# Reshaping a minibinder against a 10 kDa chaperonin

The target is the 10 kDa chaperonin from Schumannella.

Target sequence: MRLIRLHDLLERDSVHPGAQGVQEGRLAETGTRTRLVRLEAGGSWSGAVEPGERLSIVVAGDVVAGPEGAEVAAGGAILWDAGEHAELRSVDGATIVVIASTDGEPLPIAAR

Starting binder: SAEEELEKLMEFMKNIYKDVMKELKESGEFSEEEIREIMRSLVKAFVALIEIFLEKNFKKELKKKS

This is the structural model for those sequences.
Amino acid sequence: MRLIRLHDLLERDSVHPGAQGVQEGRLAETGTRTRLVRLEAGGSWSGAVEPGERLSIVVAGDVVAGPEGAEVAAGGAILWDAGEHAELRSVDGATIVVIASTDGEPLPIAAR
Amino acid sequence: SAEEELEKLMEFMKNIYKDVMKELKESGEFSEEEIREIMRSLVKAFVALIEIFLEKNFKKELKKKS
């Protein structure tokens, strides 16, 4: 996990596939997939372990990332390593953009 | 080269910008004002990514502006 000053999310039903054993015909239309997610106050998100990197960009509110409890506010982001367990919490709510590498290639960012 | 890596970062951010705008409009759940606020914050995040890139590749050559 690498902290970047970007903003954060909630997935209410953790429906983003790549969850264990649930592989809906994930079509490789691009090397990345982008989602918008809102966290309610007191909400949390725990992403399935993914084979590729994910970048969580916080666009409103504040979150606490990972087990070490790093705070990330609007304008911040978290880079999750391939195979890492992504975990976010928000006390007051947040809105996040999640970009996932779907082809196993590193995201084209130097923040590693 | 650092210039090539920056171009890749810029293209990545541009694609994200387009994807997010498309998702916001197609969902029908966001007002134009909400979309503007979200996109503004996304651009702030992009600036932070660029700052980190510059710090790693051109450390100390850019005068810190406090």

None of these binders has been made or tested, so every structure and binding outcome here is a prediction.

## Design 1: L9→A + F12→Y

What happens when the binder's first helix trades a leucine for alanine and gains a hydroxyl on a ring?

Result: Predicted binding is weaker than for the parent, the best design so far, which here is the starting binder. Neither has a reliable pose, so contacts cannot explain the difference. Both swaps are dropped.

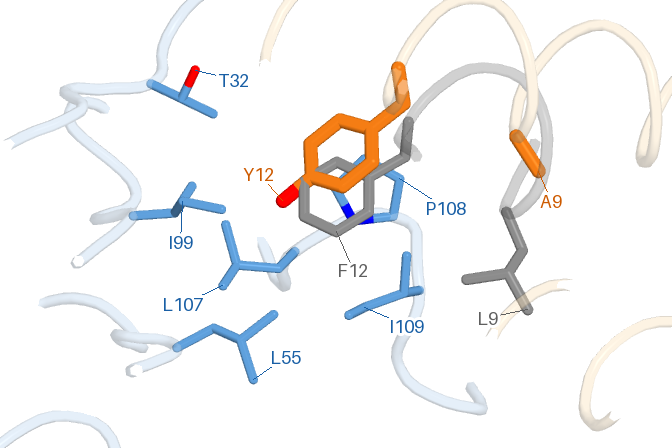
F12→Y and L9→A near target L55, I99 and L107–I109, with old side chains gray, new ones orange and target residues blue. Dashes in these pictures mark polar contacts in a single prediction; a bond that most other predictions lack is treated as absent in the text.

## Design 2: I38→M + I52→E

How does the binder fare when two isoleucines in its second helix become methionine and glutamate?

Result: It far outperforms the parent in silico and takes its place. A credible pose emerges, with binder M38 resting against target V59, A60 and T95, while E52 finds no lasting partner. Flexible methionine may suit this largely nonpolar strand surface, though either swap could be responsible.

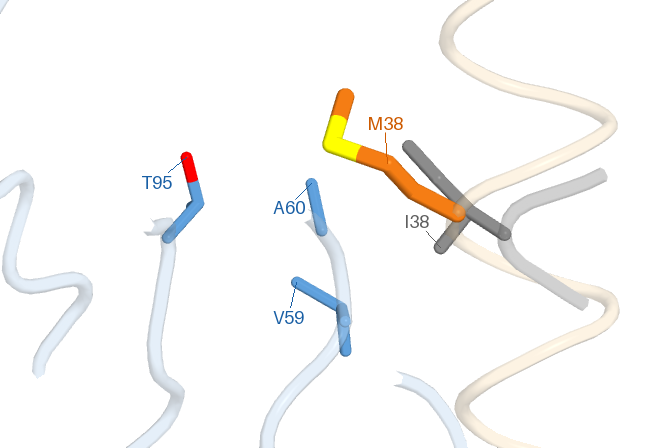
I38→M beside target V59, A60 and T95.

## Design 3: F12→M + S41→P

What follows from methionine in the first helix and proline in the second?

Result: Predicted binding is much weaker, so the parent stays. Binder F12 nestles among target L55, I99, L107, P108 and I109, whereas M12 reaches only P108, which binder K8 and L9 now also meet. Binder P41 still lies against target V59 and A74, but proline lacks the backbone NH that a helix needs. Lost packing and helix strain may both contribute.

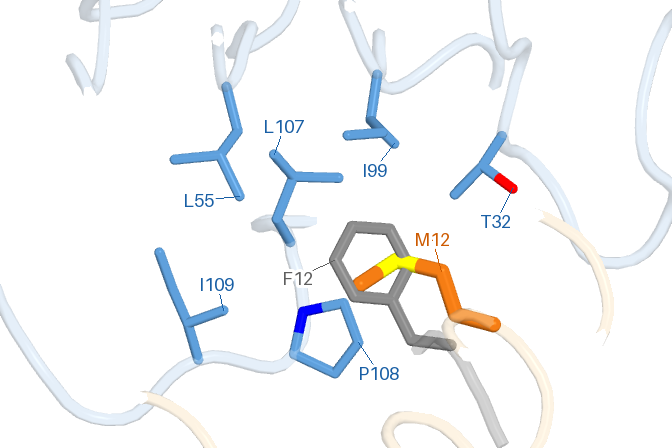
F12→M among target L55, I99 and L107–I109.

## Design 4: M38→H + L42→E + K60→R

Suppose two second-helix positions turn polar and a loop lysine becomes arginine. What then?

Result: The design falls far short of the parent in silico. It adopts a different pose, in which binder position 38 loses target V59, A60 and T95, and position 42 loses target I57 and V59. Binder R60 merely grazes target G75. Those nonpolar strands probably offer polar groups little in exchange for shedding water.

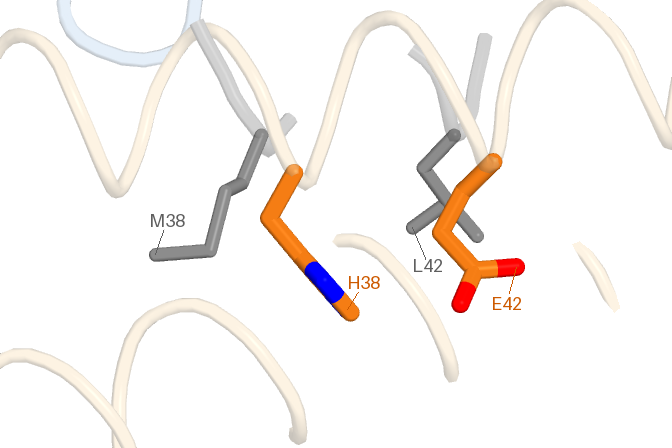
M38→H and L42→E, with the old binder laid onto the new pose and no target residue near enough to draw.

## Design 5: F12→Y + S41→E

What is the effect of a tyrosine in the first helix with a glutamate in the second?

Result: Predicted binding weakens, and the parent is kept. Binder Y12 hydrogen-bonds to target T32 and holds P108 and I109, but leaves L55, I99 and L107. Binder E41 adds a hydrogen bond to the backbone of target G75. As the pose shifts, binder M13 and F46 reach target I109. The new contacts apparently do not repay the lost hydrophobic packing.

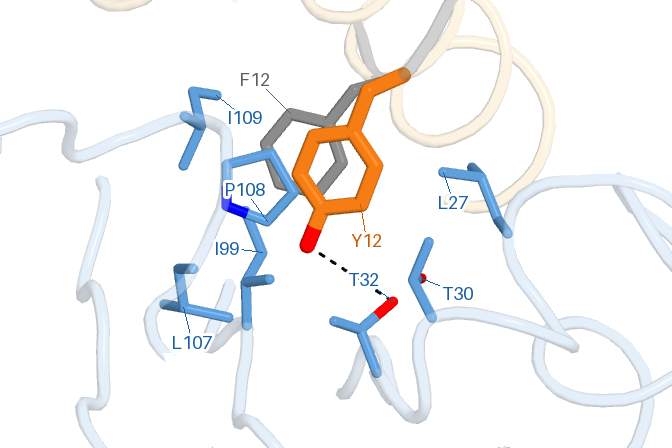
F12→Y near target T32, I99 and L107–I109, with the old binder laid onto the new pose.

## Design 6: K18→I + L42→I

How does placing an isoleucine in each helix play out?

Result: This design underperforms the parent in silico. Binder position 18 has no lasting contact either way, I42 meets target I57 and V59 just as leucine does, and K44 settles against target G75. The contacts do not explain the loss, though isoleucine's branch near the backbone may fit less well.

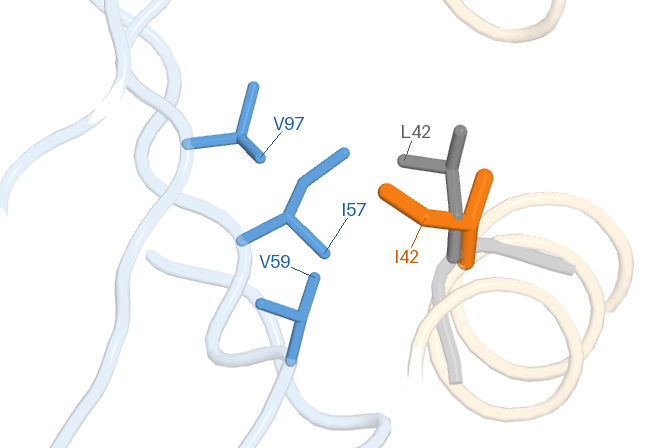
L42→I beside target I57, V59 and V97.

## Design 7: F30→A + K44→R + L49→Y

What comes of removing a ring from the connecting loop while adding arginine and tyrosine to the second helix?

Result: Predicted binding drops sharply, and no dependable pose remains. In the parent, which stays, binder F30 and K44 only brush target R38 and G75 respectively, while L49 leans on target I109. A hydroxyl may be unwelcome beside that nonpolar residue, but the three swaps cannot be separated.

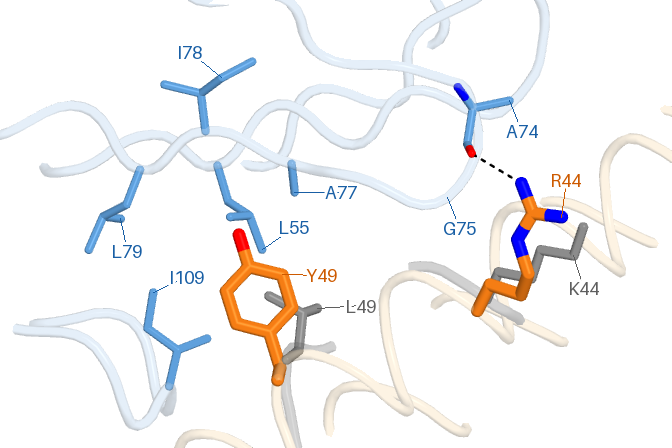
L49→Y and K44→R near target L55, G75, A77 and I109.

## Design 8: L42→V + A45→H

What if one second-helix side chain shrinks while another, a turn away, grows?

Result: The parent does far better in silico, and the new pose is uncertain. Binder L42 normally covers target I57 and V59, while A45 touches target I57 and makes a backbone hydrogen bond with target G75. So close an approach may leave no room for histidine, and valine has less reach than leucine.

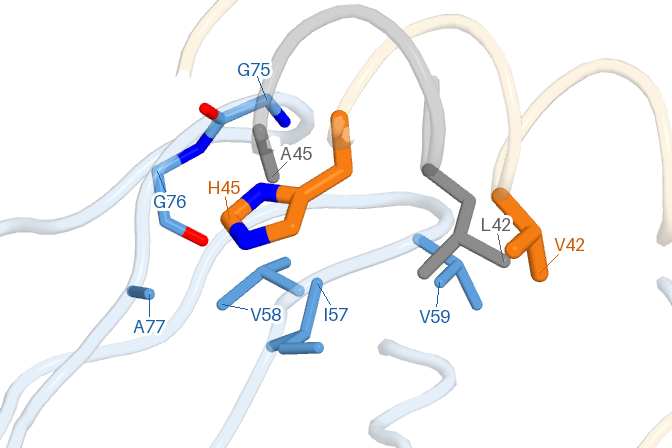
A45→H and L42→V near target I57, V59 and G75.

## Design 9: F12→W + K44→W + F53→E

How does the binder respond to a tryptophan in each helix and a glutamate late in the second?

Result: Predicted binding is essentially unchanged, and the parent stays. Despite a shifted pose, binder W12 keeps all of phenylalanine's partners: target L55, I99 and L107–I109. Binder W44, like lysine, only skims target G75, and E53 picks up target A110. The hydrophobic patch seems to accept a larger ring.

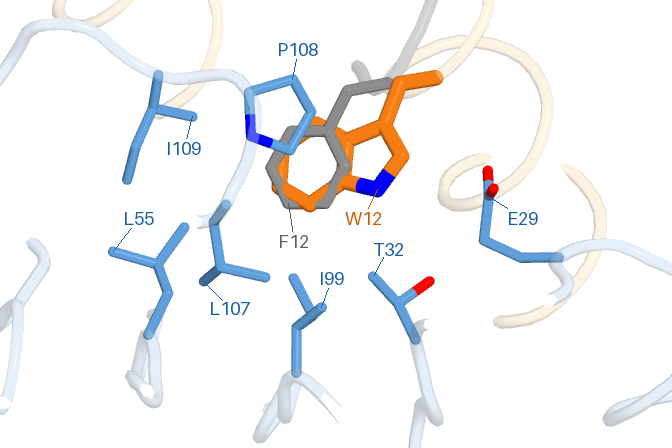
F12→W among target L55, I99 and L107–I109.

## Design 10: I16→Q + S27→G

What do glutamine and glycine do in the first helix?

Result: Predicted binding is weaker, so neither is kept. Binder Q16 retains isoleucine's contact with target I99 and adds a hydrogen bond to target T34. Position 27 has no steady partner in either form. An amide may suit I99 less well, or glycine may loosen the helix.

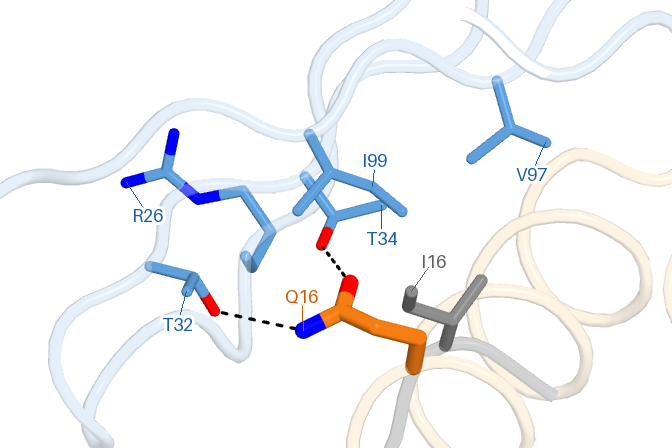
I16→Q near target T34, V97 and I99.

## Design 11: N15→T + D19→N + K60→I

What changes with two polar swaps in the first helix and an isoleucine near the binder's tail?

Result: The design underperforms in silico, leaving the parent in place. Binder position 15 loses its faint touch on target T30, position 19 loses target R26, and position 60 remains unengaged. Neutralizing D19 may remove an attraction to that arginine.

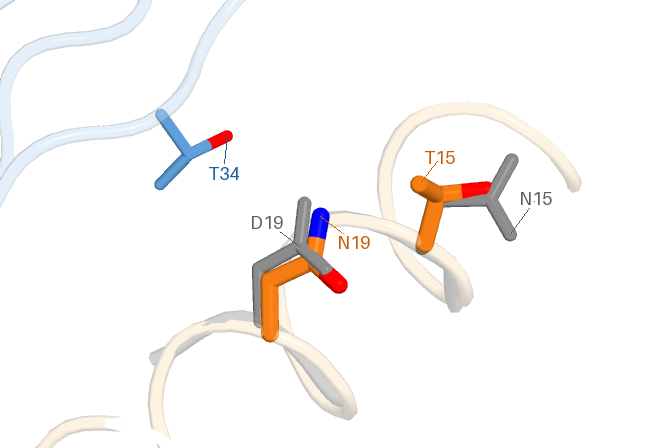
D19→N and N15→T near target T34, with the old binder laid onto the new pose.

## Design 12: K8→R + F30→Y + A48→G

Where do arginine in the first helix, tyrosine in the loop and glycine in the second helix lead?

Result: Predicted binding is stronger, and this becomes the parent. Binder R8 grazes target P108 as lysine does, Y30 adds a light touch on target T95 to the one on R38, and G48 newly brushes target I4 and R5. Binder E23 also gains target L36. Losing a methyl may let the helix sit closer, but these faint contacts single out no swap.

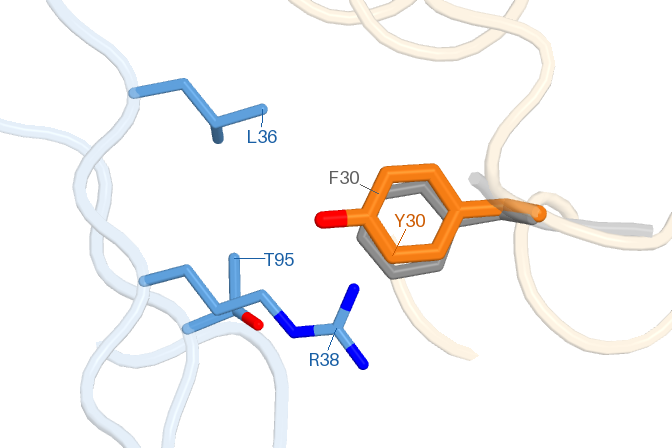
F30→Y near target L36, R38 and T95, with the old binder laid onto the new pose.

## Design 13: E29→D + S41→L + L42→R

What happens with a shorter acid in the loop, plus leucine and arginine in the second helix?

Result: Predicted binding is far weaker, with no trustworthy pose. The parent, which stays, has a salt bridge from binder E29 to target R38, a hydrogen bond from binder S41 to the backbone of target V59, and binder L42 against target I57 and V59. Aspartate may not reach, leucine's side chain cannot hydrogen-bond, and arginine brings charge to a nonpolar site.

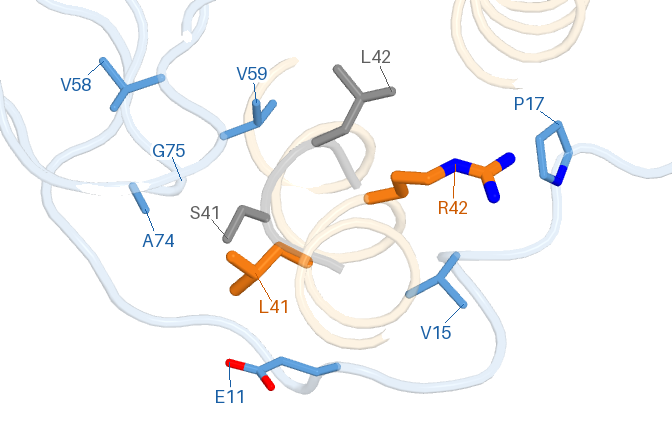
L42→R and S41→L near target V59, A74 and G75, with the variant laid onto the parent's pose.

## Design 14: I16→F + L42→A

How does adding bulk to the first helix and removing it from the second turn out?

Result: It underperforms badly in silico and is discarded. Binder F16 reaches target I57 as well as I99, but A42 scarcely meets target I57 and V59. The pose shifts, moving binder A45 from target I57 to G75 and G76. The added ring probably cannot make up for the missing leucine.

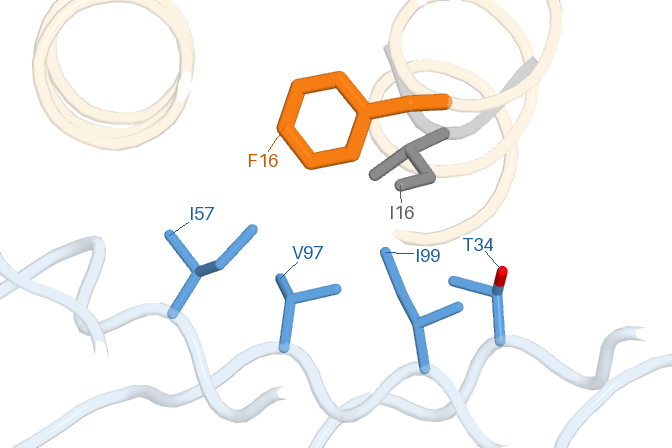
I16→F near target I57, V97 and I99.

## Design 15: Y17→Q + S41→Y + K56→Q

What results from a glutamine in each helix and a tyrosine in the second?

Result: Predicted binding declines, so the parent stands. Binder Y41 keeps target V59 and A74 and adds G75, but loses serine's hydrogen bond. Binder Q56 removes a positive charge near target R2 yet only skims target A110 and A111, and position 17 stays unengaged. The pose shifts, perhaps to accommodate the ring, and binder E23 leaves target L36.

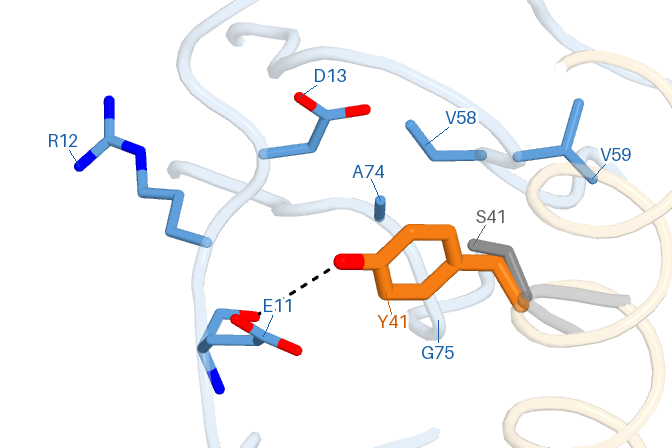
S41→Y near target V59, A74 and G75, with the old binder laid onto the new pose.

## Design 16: L49→F + K56→Q

What do phenylalanine and glutamine bring to the second helix?

Result: The design outperforms the parent in silico, and both swaps are kept. Binder L49 touches only target I4 and I109, while F49 also reaches L55, I57 and A77, although binder A45 lets go of I57. Binder Q56 keeps target A110, hydrogen-bonds to the backbone of target A111 and ends the like-charge pairing with target R2. Fuller packing and reduced repulsion may both help.

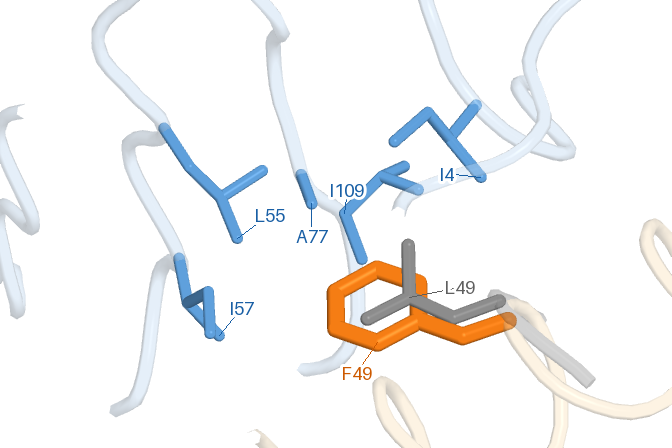
L49→F among target I4, L55, I57, A77 and I109.

## The overall best design

Design 16 carries K8→R + F30→Y + I38→M + A48→G + L49→F + I52→E + K56→Q. Its modelled interface is confident, and its predicted binding is far stronger than the starting binder's.

Final sequence: SAEEELERLMEFMKNIYKDVMKELKESGEYSEEEIREMMRSLVKAFVGFIEEFLEQNFKKELKKKS

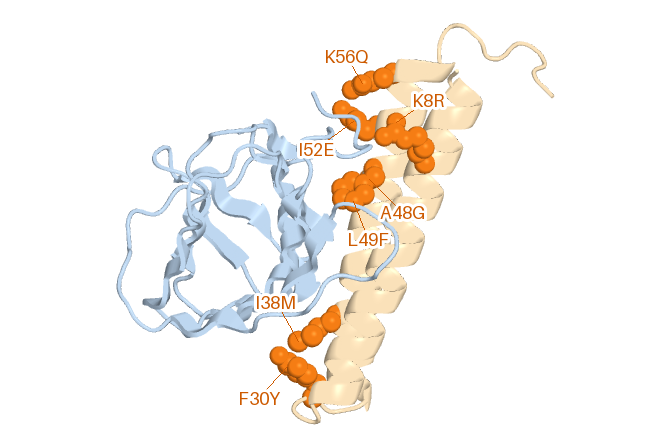
The final complex, with the target pale blue, the binder pale orange and side chains changed from the start as orange spheres.

## What this target wants

The predictions favor hydrophobic coverage of the target's strands and its L107–I109 loop. Binder F12 and F49 supply aromatic rings that share target L55 and I109, and tryptophan appears tolerated at 12. Binder I16, V20 and L24 cover target I99, V97 and L36 respectively, while M38 and L42 surround target V59. Every design replacing L42 fares worse in silico, though always with other swaps present.

Small side chains appear preferable at binder positions 41 and 45, with S41 hydrogen-bonding to the target backbone. At the edges, the models favor neutral Q56 bonding to target A111 and acidic E51 forming a salt bridge with target R5.

The predictions argue against charge or shrinkage at binder position 42, bulk or proline at 41, and trading hydrophobic packing at 12 or 16 for a hydrogen bond.